# Tuning an antibody against a bacterial acylphosphatase

The target is a bacterial acylphosphatase, a small enzyme that hydrolyzes acyl phosphates. The binder is an antibody Fv, modelled against a site made of strands and loops.

Target sequence: MKAVHLLVSGFVQGVGFRYFVVRKARGLGLVGFVRNNFKGDVEIAAEGDTGMLNQLIEEIKVGPISSDVRDVKVEWIEPEGLYDGFDVRF

Starting design: VH: EVQLVESGGGLVQPGGSLRLSCAASGFSISSYAIHWVRQAPGKGLEWVARISVGISSTRYADSVKGRFTISADTSKNTAYLQMNSLRAEDTAVYYCAKKRETFGPAGLDVWGQGTLVTVSS VL: DIQMTQSPSSLSASVGDRVTITCRASQDLSLYSDNYLAWYQQKPGKAPKLLIYWASNLESGVPSRFSGSGSGTDFTLTISSLQPEDFATYYCQQGRRYPLTFGQGTKVEIK

The two are predicted to dock like this:
Amino acid sequence: MKAVHLLVSGFVQGVGFRYFVVRKARGLGLVGFVRNNFKGDVEIAAEGDTGMLNQLIEEIKVGPISSDVRDVKVEWIEPEGLYDGFDVRF
Amino acid sequence: EVQLVESGGGLVQPGGSLRLSCAASGFSISSYAIHWVRQAPGKGLEWVARISVGISSTRYADSVKGRFTISADTSKNTAYLQMNSLRAEDTAVYYCAKKRETFGPAGLDVWGQGTLVTVSS
Amino acid sequence: DIQMTQSPSSLSASVGDRVTITCRASQDLSLYSDNYLAWYQQKPGKAPKLLIYWASNLESGVPSRFSGSGSGTDFTLTISSLQPEDFATYYCQQGRRYPLTFGQGTKVEIK
């Protein structure tokens, strides 16, 4: 079990990005959250199997069809053990 | 309407066992963590256990670890607290409560009315 | 474990008073700029009622005279103008790490 904290920049807000992330993360059995920040980025915290986290990161680098992902800043961390599912945090 | 109803409390001797139920309505226990919190007479609140059905995860306070087991039956939308090897210090009102959100414990937004467990000779 | 210390343990106040209750955590409750702190109100014979979550967010249906503030280790619950129905015991609770822990409570009594 591992965890990542991701900061996604580009044209990523208002394009269905957060729901794309929720769908992918839930399908991979990951827990955590996704949210927009005030700078126009998308912030993701995810915990689970390392292989599934790597797969999520690759999906995020692509993003949904209407997005333009410029960069994904990845920080690998120890799991918090706090999350009970994966959802949007507003 | 989101609601939790506890049952199964009563008087039991030290060393005895009791099973508490927490029946949920208005939401699925597969989607939200269920917590047990207890309050000894005249005392404050003490967290006891948590079940997160969706990720098959349980957590226990050290004071009950090895004696209490939290579980769930999703077909009945009900969580349970099996309490074994009961001690006088387990005497309390037991509440079940729902975590407000599926990510991180932001707070417990729905509580049952509680069920009293008295452990006494 | 994270210890939660409330101050004061009790207070006496009159209707209309401004009431301030503090809560201090033995460890930082922040993660990604969120503070994992909740406040509850409890009346005798009743279950606790959630007032504030994420340190400062007012729960739906809670009167606007209640507010929460603070970050890190130091948090405050404020009742701007105390009403008769606010005489109760108040608890803070940290959700940053298991085991979840509560403050010892603050009893607000009529003067």

The site includes H5, F33, R35 and D87 on the strands, with R89 and the stretch from E80 to G85 in loops. Target residues have no prefix, while antibody residues carry H: or L: for the heavy or light chain, numbered sequentially along each.

All structures and binding effects here are computed, and none is measured. Each mutant makes one change to the running best, which begins as the starting design.

## 1. Y to E at position L:32

Y to E at position L:32 is predicted to be a large regression from the running best. The tyrosine, in CDR-L1, rests against H5, F33 and A45 and makes a backbone hydrogen bond to R35. With glutamate, no reliable binding pose emerges. A charged group is probably a poor substitute for a ring on this largely nonpolar patch.

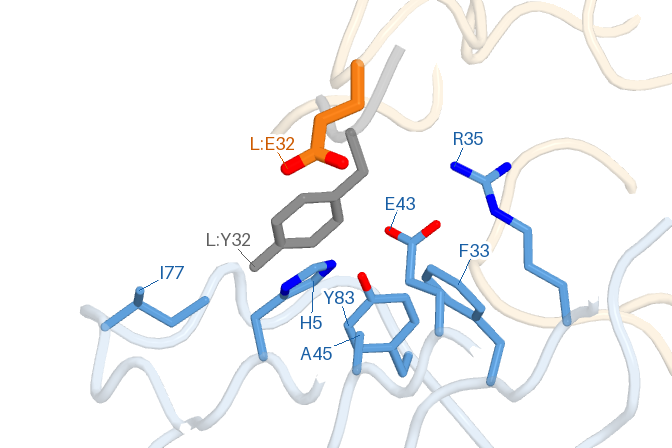
Y to E at position L:32 near H5, F33, R35 and A45, with the old side chain gray, the new one orange and target residues blue. These views use one predicted model apiece and draw its polar contacts as dashes; the discussion ignores those that don't recur across predictions.

## 2. Y to R at position L:98

What Y to R at position L:98 does to predicted binding is reduce it sharply. This CDR-L3 tyrosine packs against L82, and the mutant cannot be placed with confidence. Leucine likely pairs better with an aromatic face than with a flexible, charged arginine.

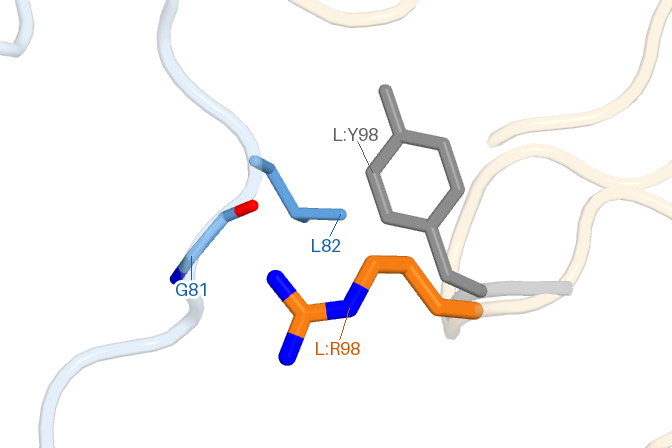
Y to R at position L:98 beside G81 and L82, with the mutant laid onto the earlier design's pose.

## 3. A to N at position H:33

With A to N at position H:33, the target is predicted to be engaged worse than by the running best. The CDR-H1 alanine sits against D84. Asparagine keeps that contact and adds a hydrogen bond, while L:Y32 loses touch with A45. The new bond may not repay the cost of fitting in a larger side chain.

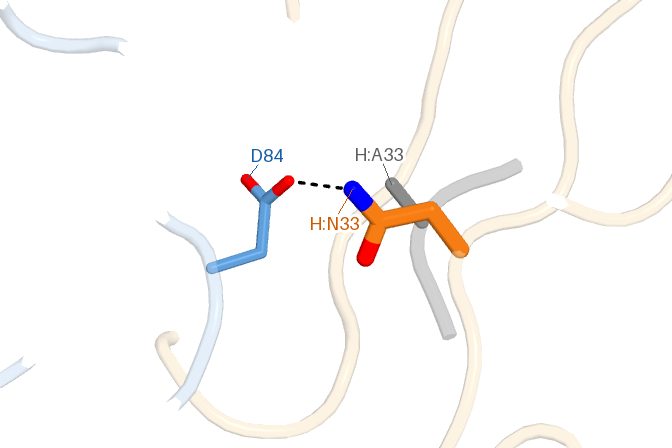
A to N at position H:33 beside D84.

## 4. G to N at position H:104

G to N at position H:104 is a predicted improvement, and the mutant becomes the running best. The CDR-H3 glycine grazes L82 and Y83, whereas asparagine makes no lasting target contact. H:T102 gains packing against D84 but loses its backbone bond to G85, and L:Y32 slips off F33 and A45. These contacts do not explain the gain, though replacing a flexible glycine may steady the loop.

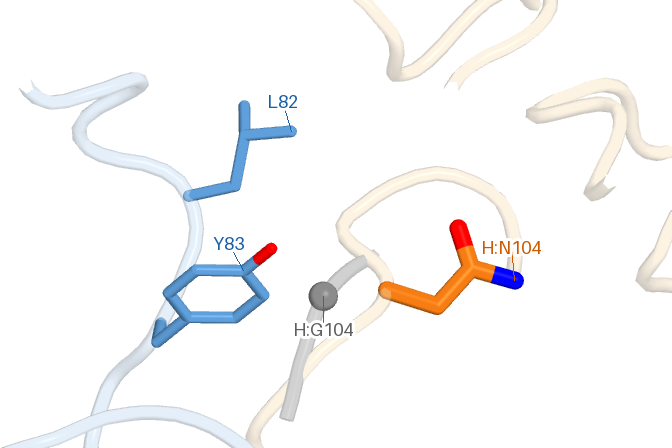
G to N at position H:104 near L82 and Y83.

## 5. K to E at position H:99

K to E at position H:99 greatly reduces predicted binding relative to the running best. The CDR-H3 lysine forms a salt bridge with D84 and a hydrogen bond to the backbone of L82. Glutamate leaves the pose uncertain, plausibly because it turns attraction to D84 into repulsion.

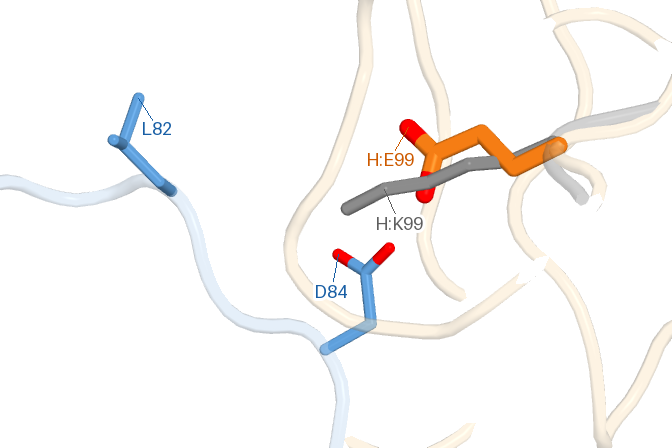
K to E at position H:99 beside L82 and D84, with the mutant laid onto the earlier design's pose.

## 6. S to K at position H:52

With S to K at position H:52, modelled engagement is far worse. The small CDR-H2 serine hydrogen-bonds to D84, and the lysine mutant finds no dependable pose. Although its charge complements aspartate, lysine is probably too long for this spot.

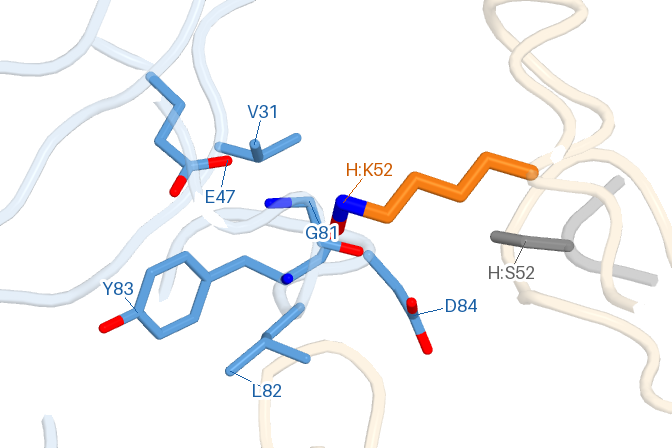
S to K at position H:52, shown with G81, L82, Y83 and D84.

## 7. D to N at position L:34

D to N at position L:34 is a large predicted step back. The CDR-L1 aspartate forms salt bridges with R35 and R89. Asparagine, nearly the same shape but neutral, still hydrogen-bonds to these arginines and packs against R89. With the same partners retained, the missing charge is the likely cause.

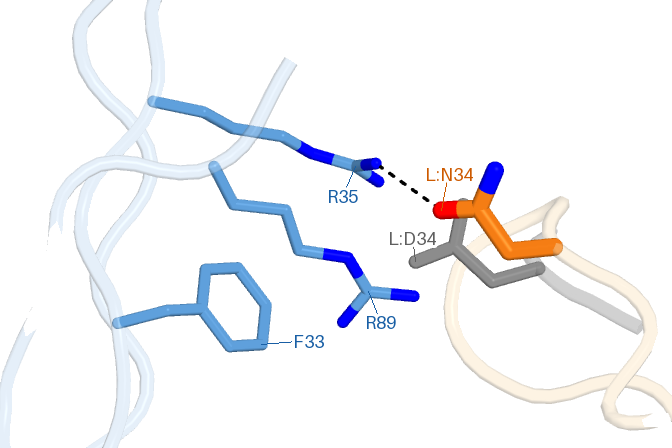
D to N at position L:34, shown with F33, R35 and R89.

## 8. A to Y at position H:33

A to Y at position H:33 cuts predicted binding steeply. Alanine only brushes D84 in the running best, and tyrosine yields no trustworthy pose. Together with the asparagine result, this suggests that space is tight: a light contact need not mean room to grow.

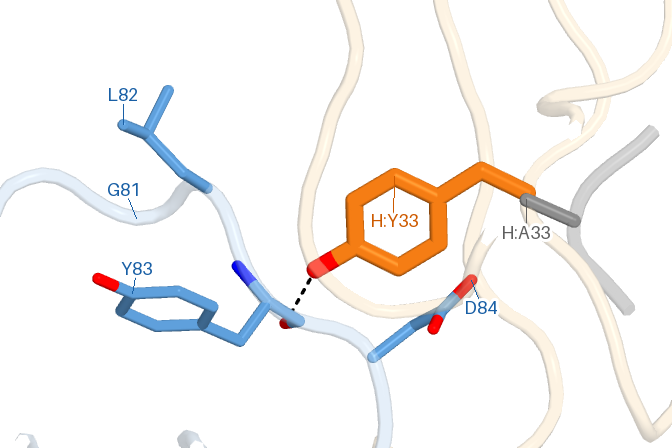
A to Y at position H:33 near the loop from G81 to D84.

## 9. F to Y at position H:103

With F to Y at position H:103, the target is predicted to be engaged better, and the change joins H:N104 in the running best. Either ring lies against F33, Y83, D87 and R89, so the contacts leave the gain unexplained. The added hydroxyl may suit these partly polar surroundings, but no new hydrogen bond appears.

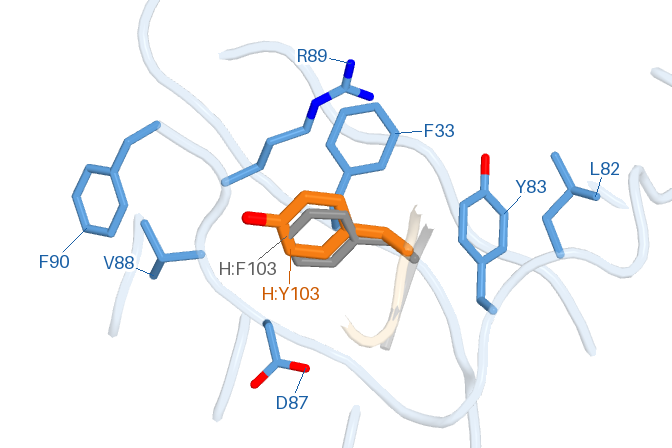
F to Y at position H:103 among F33, Y83, D87 and R89.

## 10. T to S at position H:102

T to S at position H:102 is predicted to bind about as well as the running best, so threonine stays. Serine preserves the backbone bond and packing with D84, as well as the hydrogen bond to D87. Threonine's extra methyl group appears to add little.

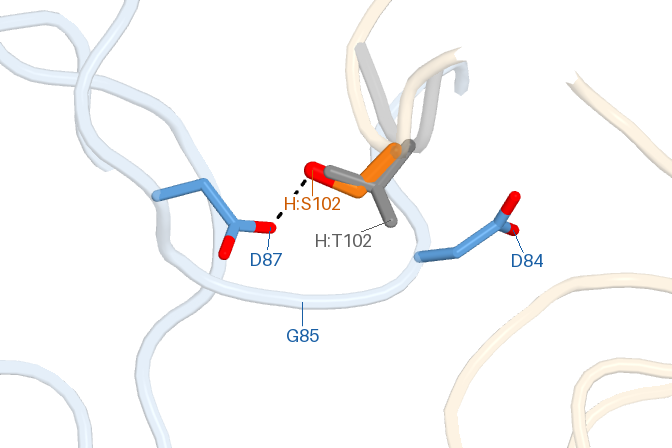
T to S at position H:102 beside D84, G85 and D87.

## 11. N to G at position H:104

What N to G at position H:104 does to predicted binding is reduce it. Unlike asparagine, the restored glycine skims L82, Y83 and R89. H:Y103 and L:Y36 gain hydrogen bonds to R89, but H:T102 loses its bond to D87, H:Y103 its packing with Y83, and L:Y98 its packing with L82. Asparagine is thus favored beside either ring at H:103, perhaps through its effect on loop shape.

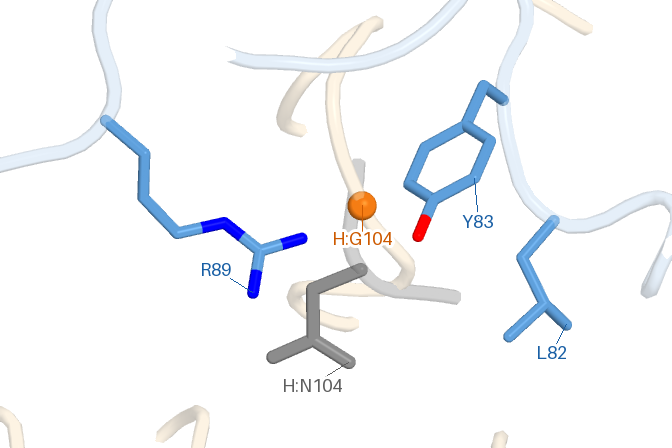
N to G at position H:104 near L82, Y83 and R89.

## 12. T to P at position H:102

With T to P at position H:102, expected engagement is far worse. Proline keeps the backbone bond with D84 but gives up the packing there and the hydrogen bond to D87. Since serine is tolerated, the missing hydroxyl may matter, as may proline's constraint on the backbone.

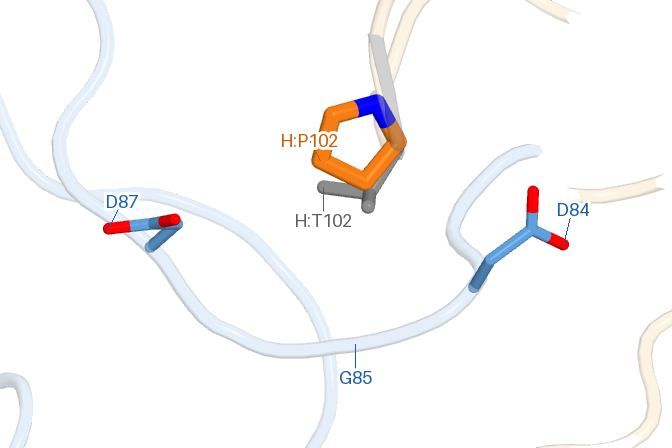
T to P at position H:102 beside D84, G85 and D87.

## 13. D to T at position L:34

D to T at position L:34 is a large computed regression. Threonine packs against R89 and hydrogen-bonds to it, but the salt bridges disappear, along with this position's contact to R35. Again, a neutral polar group seems unable to replace the charge.

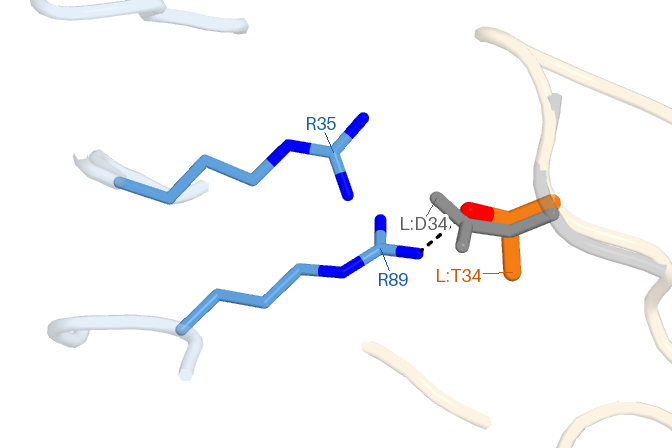
D to T at position L:34 beside R35 and R89.

## 14. D to F at position L:34

D to F at position L:34 strongly reduces predicted binding. Phenylalanine leans against R35 and R89 in place of the salt bridges, and L:Y32 loses its backbone bond to R35. New packing of H:T102 with D87 and L:Y32 with A45 does not compensate. Loss of charge is the common thread among the replacements tried here.

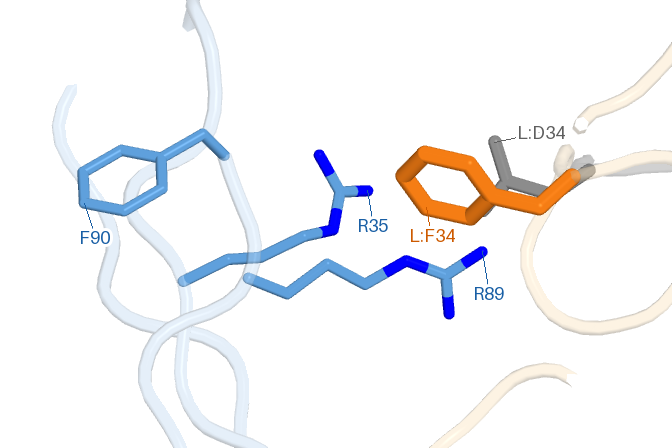
D to F at position L:34, shown with R35, R89 and F90.

## 15. R to N at position L:96

With R to N at position L:96, the target is predicted to be held less well than by the running best. The CDR-L3 arginine forms a salt bridge with E80, while the shorter, neutral asparagine merely grazes L82. Losing that charge pair probably accounts for the decline.

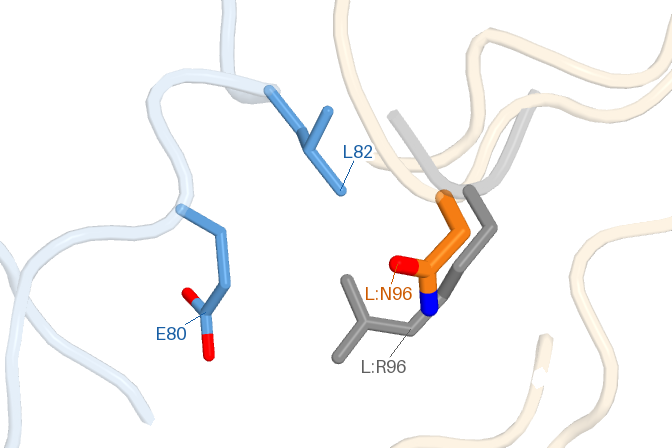
R to N at position L:96 near E80 and L82.

## 16. A to Y at position H:33

A to Y at position H:33, now tried alongside H:Y103, is again a large predicted regression. Alanine's faint contact with D84 gives way to an uncertain pose, consistent with the same lack of room.

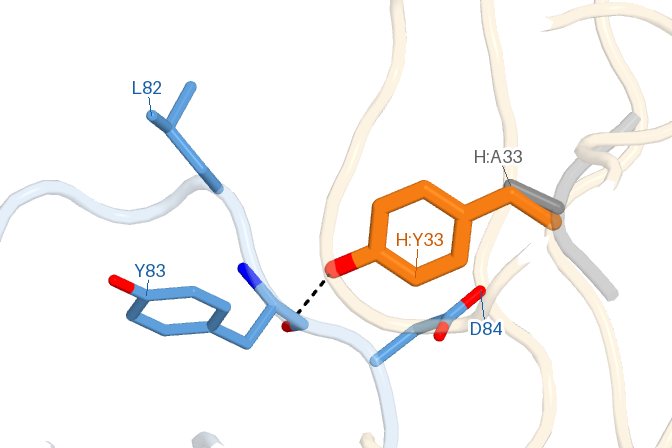
A to Y at position H:33 near L82, Y83 and D84.

## What this target wants from a binder

The overall best is mutant 9, which combines G to N at position H:104 with F to Y at position H:103. It is predicted to bind far better than the starting design, and its interface is modelled with confidence.

Final design: VH: EVQLVESGGGLVQPGGSLRLSCAASGFSISSYAIHWVRQAPGKGLEWVARISVGISSTRYADSVKGRFTISADTSKNTAYLQMNSLRAEDTAVYYCAKKRETYNPAGLDVWGQGTLVTVSS VL: DIQMTQSPSSLSASVGDRVTITCRASQDLSLYSDNYLAWYQQKPGKAPKLLIYWASNLESGVPSRFSGSGSGTDFTLTISSLQPEDFATYYCQQGRRYPLTFGQGTKVEIK

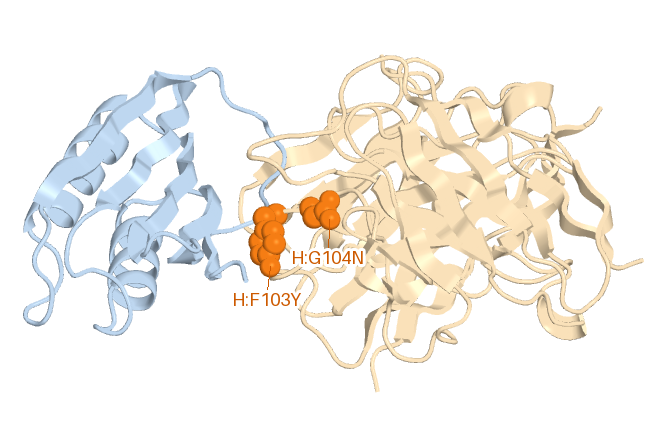
The whole final complex, with the target pale blue, the binder pale orange and the changed side chains H:Y103 and H:N104 as orange spheres.

The predictions favor matched charges: an acid at L:34 for R35 and R89, lysine at H:99 for D84, and arginine at L:96 for E80. They also favor tyrosines at L:32 against H5, at L:98 against L82, and at H:103 among F33, Y83, D87 and R89.

Around D84, the preference is for small side chains: alanine at H:33, serine at H:52, and threonine or serine at H:102. Asparagine is preferred to glycine at H:104, even without a steady contact of its own.

The changes that the predictions warn against are neutralizing or reversing the paired charges, swapping L:Y32 or L:Y98 for charged residues, adding bulk at H:33 or H:52, and putting proline at H:102.